User: The target is a glutaredoxin domain-containing protein from Oxalobacter.

Target sequence: MKESIEMYVVEGHEACELACRFLESKGIPFKKIVVGVDMNLAVEMWARSGCHTLPQIFIGYDHVGGLPDLLDMAESGELERRVKAD

Starting nanobody, numbered sequentially along the chain: QVQLQESGGGLVQAGGSLRLSCAKSGRTFSTIAMGWFRQAPGKEREFVAAISAISGRTNYADSVKGRFTILRDKGMNTAYLQMNSLEPEDTAVYYCAALEFDFEEGEFELFWGQGTQVTVSS

Computed backbone of the complex, before any changes:
């Protein structure tokens, strides 16, 4: 995989769990960043994304968005293209 | 509608100790973390310490590790910052913060207190 995927999540939230399971089911590695275990991470996510919703997904330096955006990217084929780009 | 009120600030000599308290009242969502930030004159607000309401894990800025301890009273929605071995460089307005999360809408908000002054004299 050419670019790294980072996902900001909180434990116990259905949309966060679904997003994680979705990437796992596709065999796509990602870095899980748990908001609320370290308050700095919530502040950083807000600064990075301009959003205060979870999950928030990044591929490299690009902000993908939340679960609906991830699923839309997968449906269009863009997710596969991004993770396999050489 | 979350309100945070700090107390316990004051003037102390270098090497001394203070305990700050932050009482959270009002509720909108679930509190997932509480913490402390500080701002010295002419500087940006900086992180000091936080504690997770979910796991109890703590995190500290490098500059305060070993000297400051964050604690939380889960039943009373209160966070404490025990500050030991205070140095003049610790002089700042200390702000309490609470991170609230709406599990239904998937949103978080960060709430701030009004701040309490800590002054460490040499």

Expert: Every structure and every effect on binding here is a computational judgement about a modelled interface, not a measurement.

User: What does I32V+E109Y+L110F do to the nanobody?

Expert: It is predicted to be strongly deleterious. In the starting binder, CDR1 residue I32 only grazes target V10, V35 and G36. In CDR3, L110 brushes target M39 and V43, and E109 has no consistent partner. The mutant cannot be placed reliably on the target, so the cause is unclear. The starting design remains the incumbent.

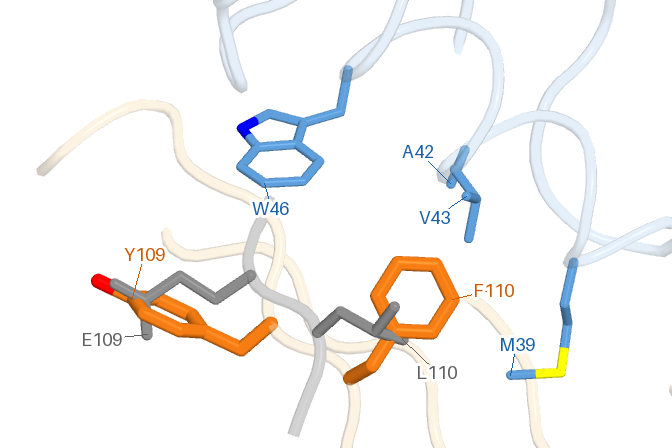
L110F and E109Y with target M39, A42, V43 and W46, showing old side chains in gray, new ones in orange and target residues in blue. Each close-up shows one of several predicted models, with close polar atoms joined by dashes; the text follows the consensus of the predictions, so the two can differ.

User: How does F101M+F108L, both in CDR3, fare?

Expert: Predicted affinity is higher. M101 keeps the phenylalanine's contacts with target V10, H13 and L54. Binder F108 lies against target helix residues A42, M45 and W46, whereas L108 favors V10 and V35, retaining L54 and backbone hydrogen bonding to H52. Binder N59 also gains a hydrogen bond to the target V37 backbone. Aliphatic side chains may fit these nonpolar loop residues better than rigid rings, though the substitutions share the credit. This becomes the incumbent.

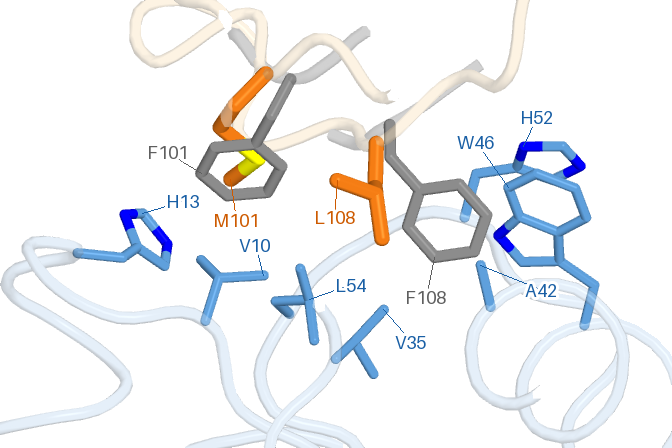
F108L and F101M with target V10, H13, V35, W46, H52 and L54.

User: And A50L+L108T+L110I?

Expert: The modelled interaction gets much weaker. L50 in CDR2 adds target D38 to its contacts, and I110 adds M39. T108 hydrogen-bonds to target W46 but gives up V10 and V35. A small polar residue may be a poor replacement for leucine in these greasy surroundings, but its effect is not isolated.

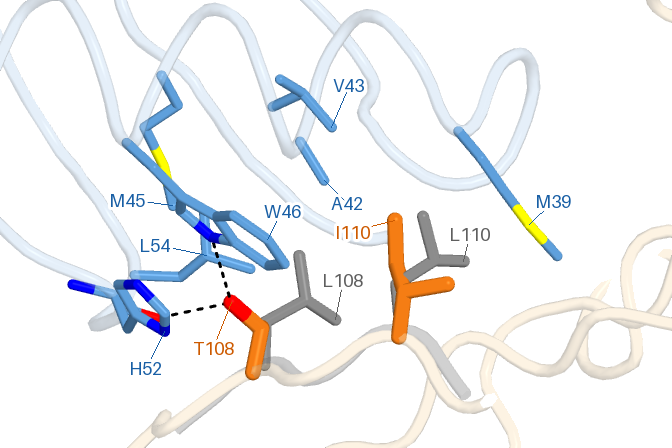
L108T and L110I with target M39, W46, H52 and L54.

User: What about A33S alone?

Expert: It is predicted to be beneficial. In CDR1, the alanine simply rests against target G36, while serine hydrogen-bonds to that residue's backbone. Glycine leaves its backbone accessible, and a short hydroxyl side chain probably exploits this with little added bulk. S33 joins the incumbent.

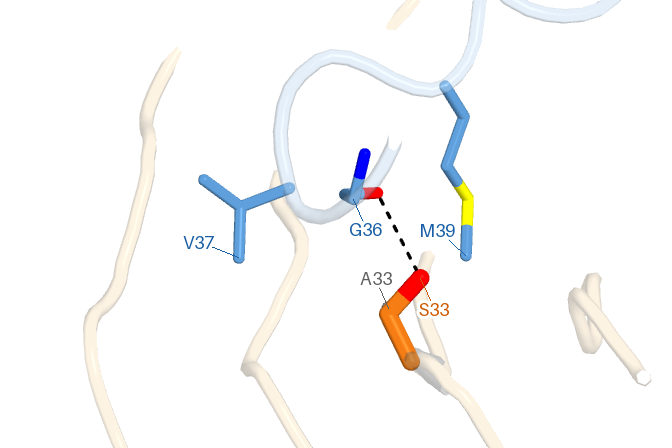
A33S with target G36, V37 and M39.

User: What happens with G35S+G106A+E109T?

Expert: Predicted affinity is far lower. Binder G106 in CDR3 makes a backbone hydrogen bond with target L54, which A106 lacks here. Binder S35, like the glycine in CDR1, hardly reaches target M39, and T109 loses faint contacts with target W46 and H52. The broken backbone pairing may contribute, although any of the substitutions could be responsible.

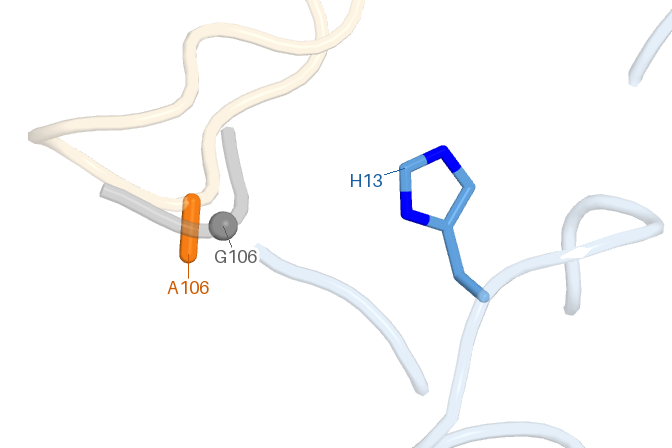
G106A with target H13.

User: What is the effect of N59F, in CDR2?

Expert: It is predicted to be neutral. Phenylalanine cannot make the asparagine's hydrogen bond to the target V37 backbone, but its ring lies against both V37 and D38. The exchange seems to balance out, and the incumbent keeps N59.

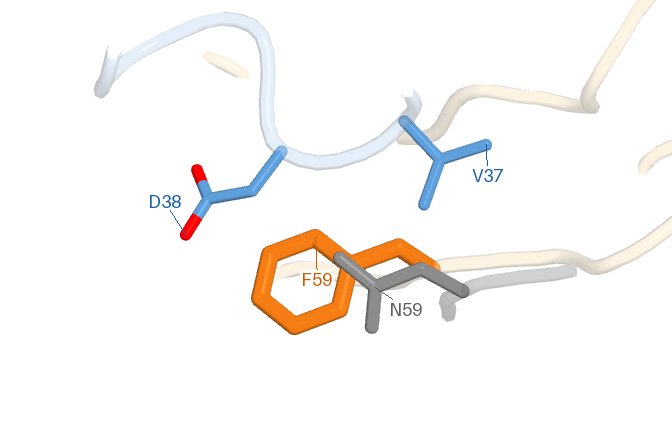
N59F with target V37 and D38.

User: How about S55R+L108F?

Expert: The modelled interaction gets weaker. R55 in CDR2 forms a salt bridge with target E11, which serine scarcely reaches, while binder I54 loses its contact there. F108 picks up target A42 and M45 and leaves V10. The ring may fit less well than leucine, and the new charge pair is not enough to put the mutant ahead.

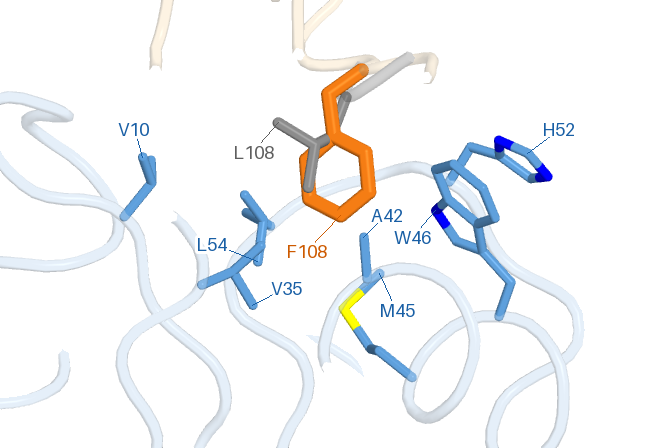
L108F with target V10, V35, A42, M45 and W46.

User: And I51W+E107F+L108F?

Expert: This mutant is predicted to be strongly deleterious. W51 in CDR2 loses the isoleucine's slight touch on target V37, and F107 only skims target H52, which E107 lies against. F108 shifts from target V10 and V35 toward the helix, and binder N59 loses its hydrogen bond. The added aromatic bulk may disturb both binder loops.

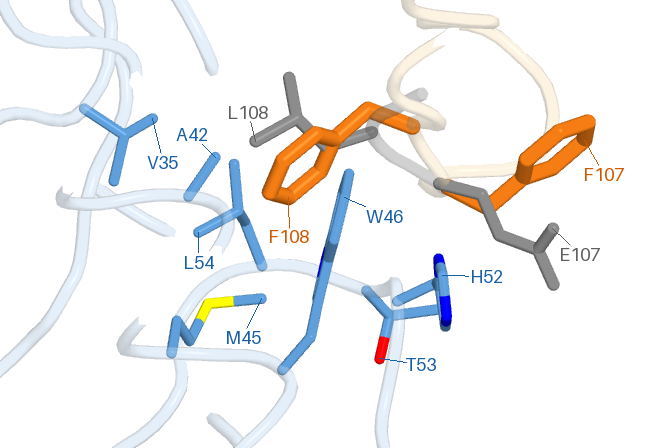
L108F and E107F with target V35, A42, M45, H52 and T53.

User: What does L99Q+E109D do in CDR3?

Expert: Predicted affinity is lower. Q99 hydrogen-bonds to the target G36 backbone, and D109 to target H52. However, L99's nonpolar contact with target V35 disappears, and binder L108 slips off V10. Polar groups must shed water to pair up, so the new bonds may not repay the lost hydrophobic contact.

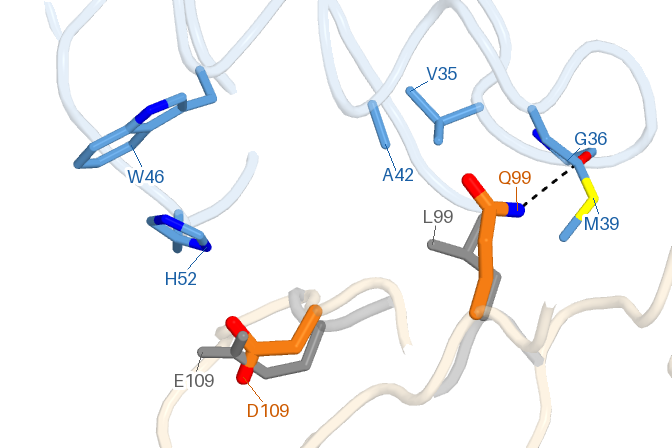
L99Q and E109D with target V35, G36 and H52.

User: What about F103N?

Expert: The modelled interaction is essentially unchanged. In CDR3, F103 leans on target H13, whereas asparagine finds no lasting partner. That ring contact therefore seems to contribute little. The incumbent retains F103.

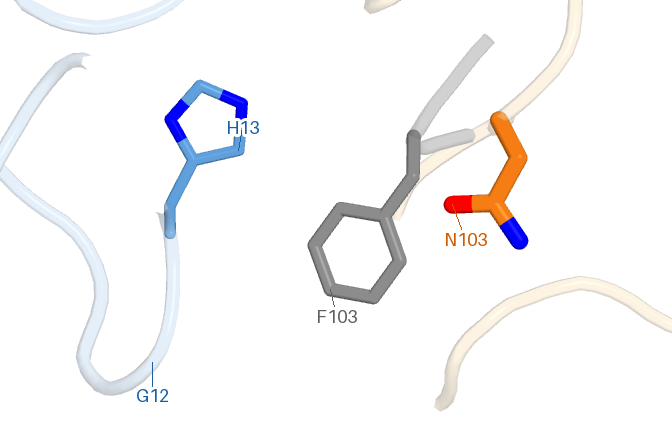
F103N with target G12 and H13.

User: And N59G?

Expert: It is predicted to be neutral. Glycine loses the hydrogen bond to the target V37 backbone and keeps only a marginal contact with that residue. Together with N59F, this suggests that the bond is dispensable. N59 stays for now.

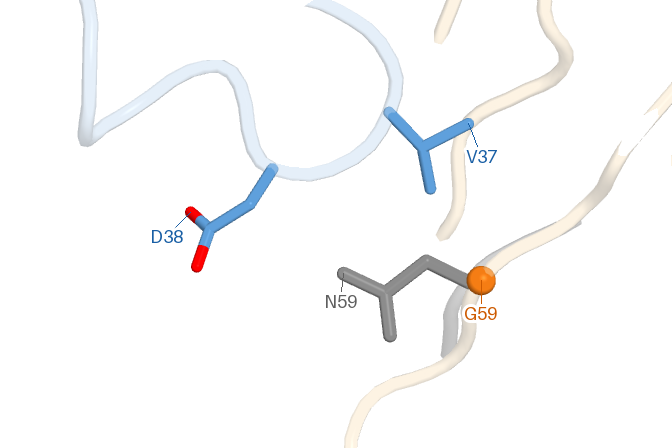
N59G with target V37 and D38.

User: How does G35L+A97F+L110E fare?

Expert: Predicted affinity falls sharply. In the incumbent, binder G35 is near target M39, A97 at the base of CDR3 touches it, and L110 rests against target W46. The mutant yields no trustworthy bound arrangement. Crowding around M39 and putting a charge beside W46 are plausible causes, but there are no new contacts to check them against.

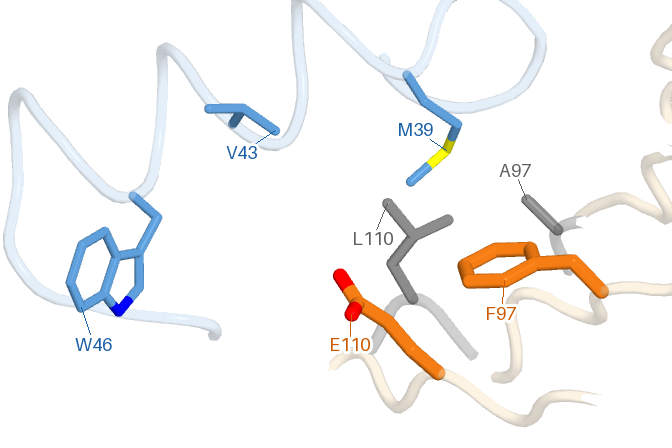
L110E and A97F with target M39, V43 and W46.

User: What happens with R57G+E107G+L108F?

Expert: The modelled interaction gets much weaker. Position 57 in CDR2 is at the fringe of target V37 with either residue. G107 loses the glutamate's firm contact with target H52. F108 trades target V10 and W46 for A42 and M45, and loses part of the hydrogen bonding to H52. An extra glycine may loosen CDR3, compounding a less suitable ring at 108.

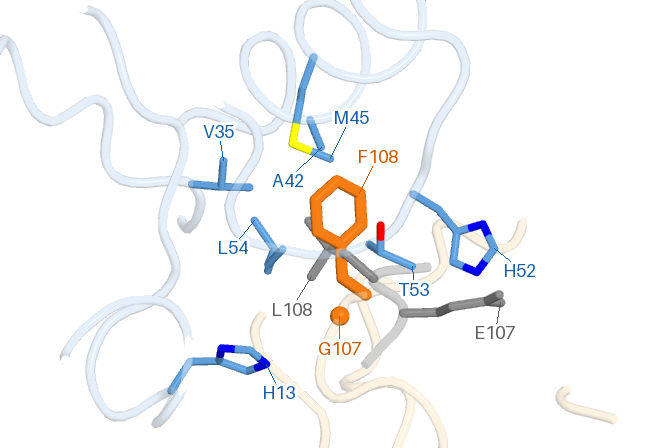
L108F and E107G with target V35, A42, M45, H52 and T53.

User: And R57N+G106A+L108I?

Expert: Predicted affinity is about the same. N57 remains peripheral to target V37. I108 exchanges target V10 and V35 for A42 and M45 while holding W46, L54 and the bonds to H52, so losing the valines need not be costly. This time A106 preserves the backbone bond with target L54, suggesting that glycine is not essential there. The incumbent stands.

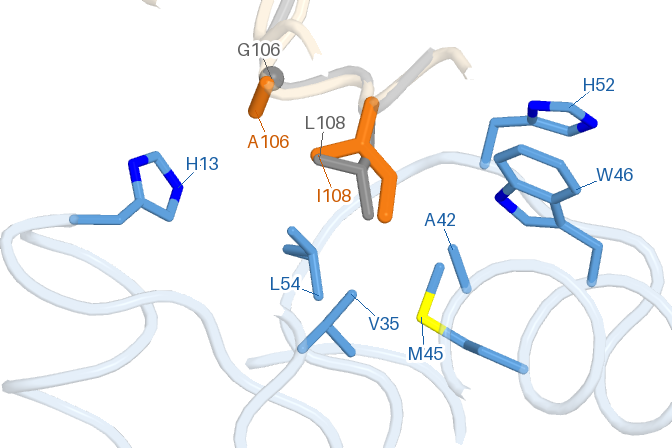
L108I and G106A with target V35, A42, M45, W46, H52 and L54.

User: What is the effect of S52N+L108A?

Expert: It is predicted to be deleterious. Binder N52 in CDR2 grazes target V37 just as serine does. A108 keeps the backbone bonds to target H52 but is too short to reach V10, V35, W46 or L54. Emptying that hydrophobic site is the likeliest cost, although binder N59 also loses its hydrogen bond.

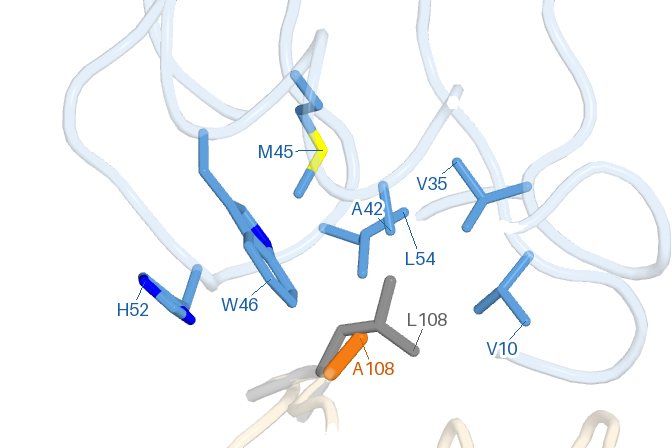
L108A with target V10, V35, W46, H52 and L54.

User: How about F29W+I54K+N59F?

Expert: The modelled interaction gets stronger. Position 29 in CDR1 has no steady target partner before or after. Binder K54 in CDR2 drops the isoleucine's contact with target E11 and forms no persistent salt bridge. F59 covers target V37 and D38, while binder S33 gains V37 and framework F47 gains M39. Since N59F alone is predicted to be neutral, the gain seems to need at least one of the other substitutions, and the contacts do not clearly explain it. All three enter the incumbent.

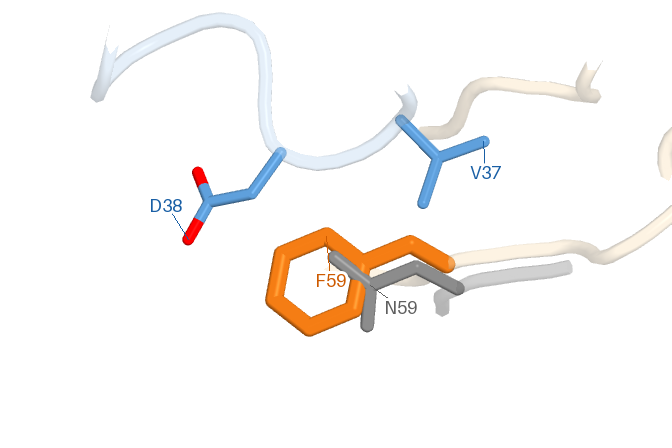
N59F with target V37 and D38.

User: What does L108M do?

Expert: It is predicted to be neutral. Methionine loses target W46 but keeps V10, V35, L54 and the backbone bonds to H52. A flexible nonpolar chain of similar size evidently serves about as well, and the incumbent keeps L108.

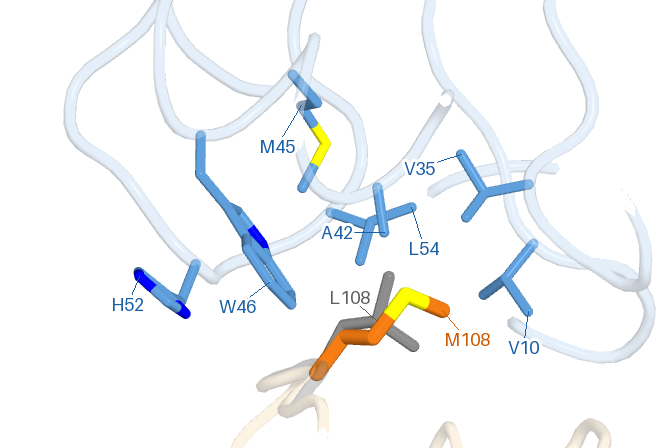
L108M with target V10, V35, W46, H52 and L54.

User: And I51P+E107D?

Expert: Predicted affinity is far lower. In the incumbent, I51 only brushes target V37, and E107 is loosely near target H52 and T53. No dependable complex emerges for the mutant. Proline may distort the strand leading into CDR2, but such light contacts cannot establish the cause.

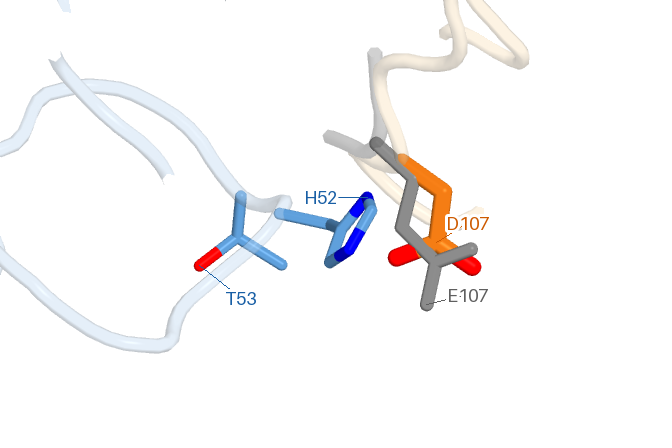
E107D with target H52 and T53.

User: What about G35A+F59Y?

Expert: The pair is predicted to be deleterious. Y59 keeps target V37 but loses D38. Binder A35 now presses against target M39, which gains binder A97 and L99 as neighbors but loses F37, F47 and A50. Even a methyl group may push the methionine out of its seat, though the tyrosine could also matter. The incumbent is unchanged.

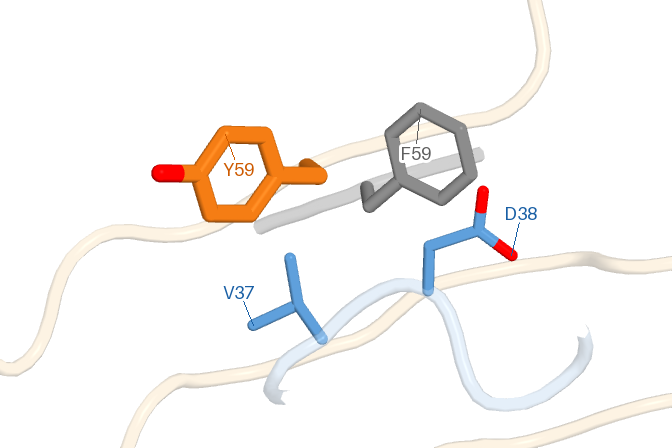
F59Y with target V37 and D38.

User: Which design comes out best overall?

Expert: The incumbent, carrying F29W+A33S+I54K+N59F+F101M+F108L. Its predicted affinity is much higher than that of the starting nanobody, and its interface is modelled with confidence.

Final sequence: QVQLQESGGGLVQAGGSLRLSCAKSGRTWSTISMGWFRQAPGKEREFVAAISAKSGRTFYADSVKGRFTILRDKGMNTAYLQMNSLEPEDTAVYYCAALEMDFEEGELELFWGQGTQVTVSS

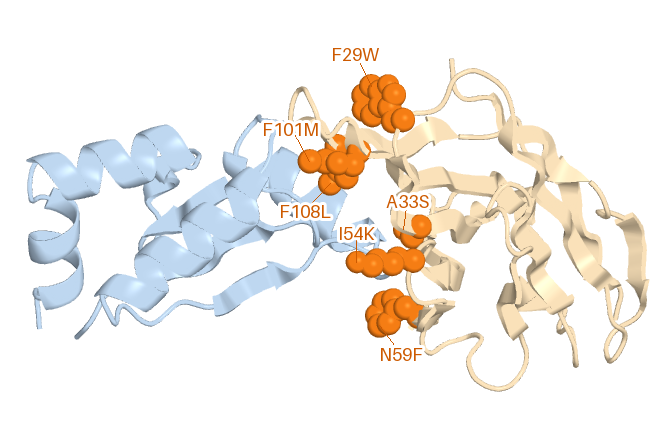
The whole final complex, with the target in pale blue, the binder in pale orange and side chains that differ from the start as orange spheres.

User: What does this target want from a binder?

Expert: The predictions favor a largely hydrophobic fit, supported by hydrogen bonds to the target's loop backbone. In CDR3, binder positions 106 and 108 pair with the backbones of target L54 and H52. Position 108 suits a medium-sized nonpolar side chain: leucine, methionine or probably isoleucine. M101 covers target V10, H13 and L54, while leucines at 99 and 110 lie against target G36 and against M39 and W46, respectively.

In CDR1, a small hydrogen-bonding residue at 33, serine, is favored for the target G36 backbone, the clearest gain from a single substitution. Target M39 nestles against binder F37, F47 and A50, and glycine at binder position 35 appears to leave it room. Positions 59 and 103 are more tolerant than their contacts suggest.

The predictions argue against enlarging binder G35, putting alanine, threonine or phenylalanine at 108, or replacing I51, E107 or L110, although all of those substitutions come in combinations, so individual blame is uncertain. An added salt bridge or hydrogen bond is no guarantee of higher predicted affinity, particularly when nonpolar contact is lost along the way.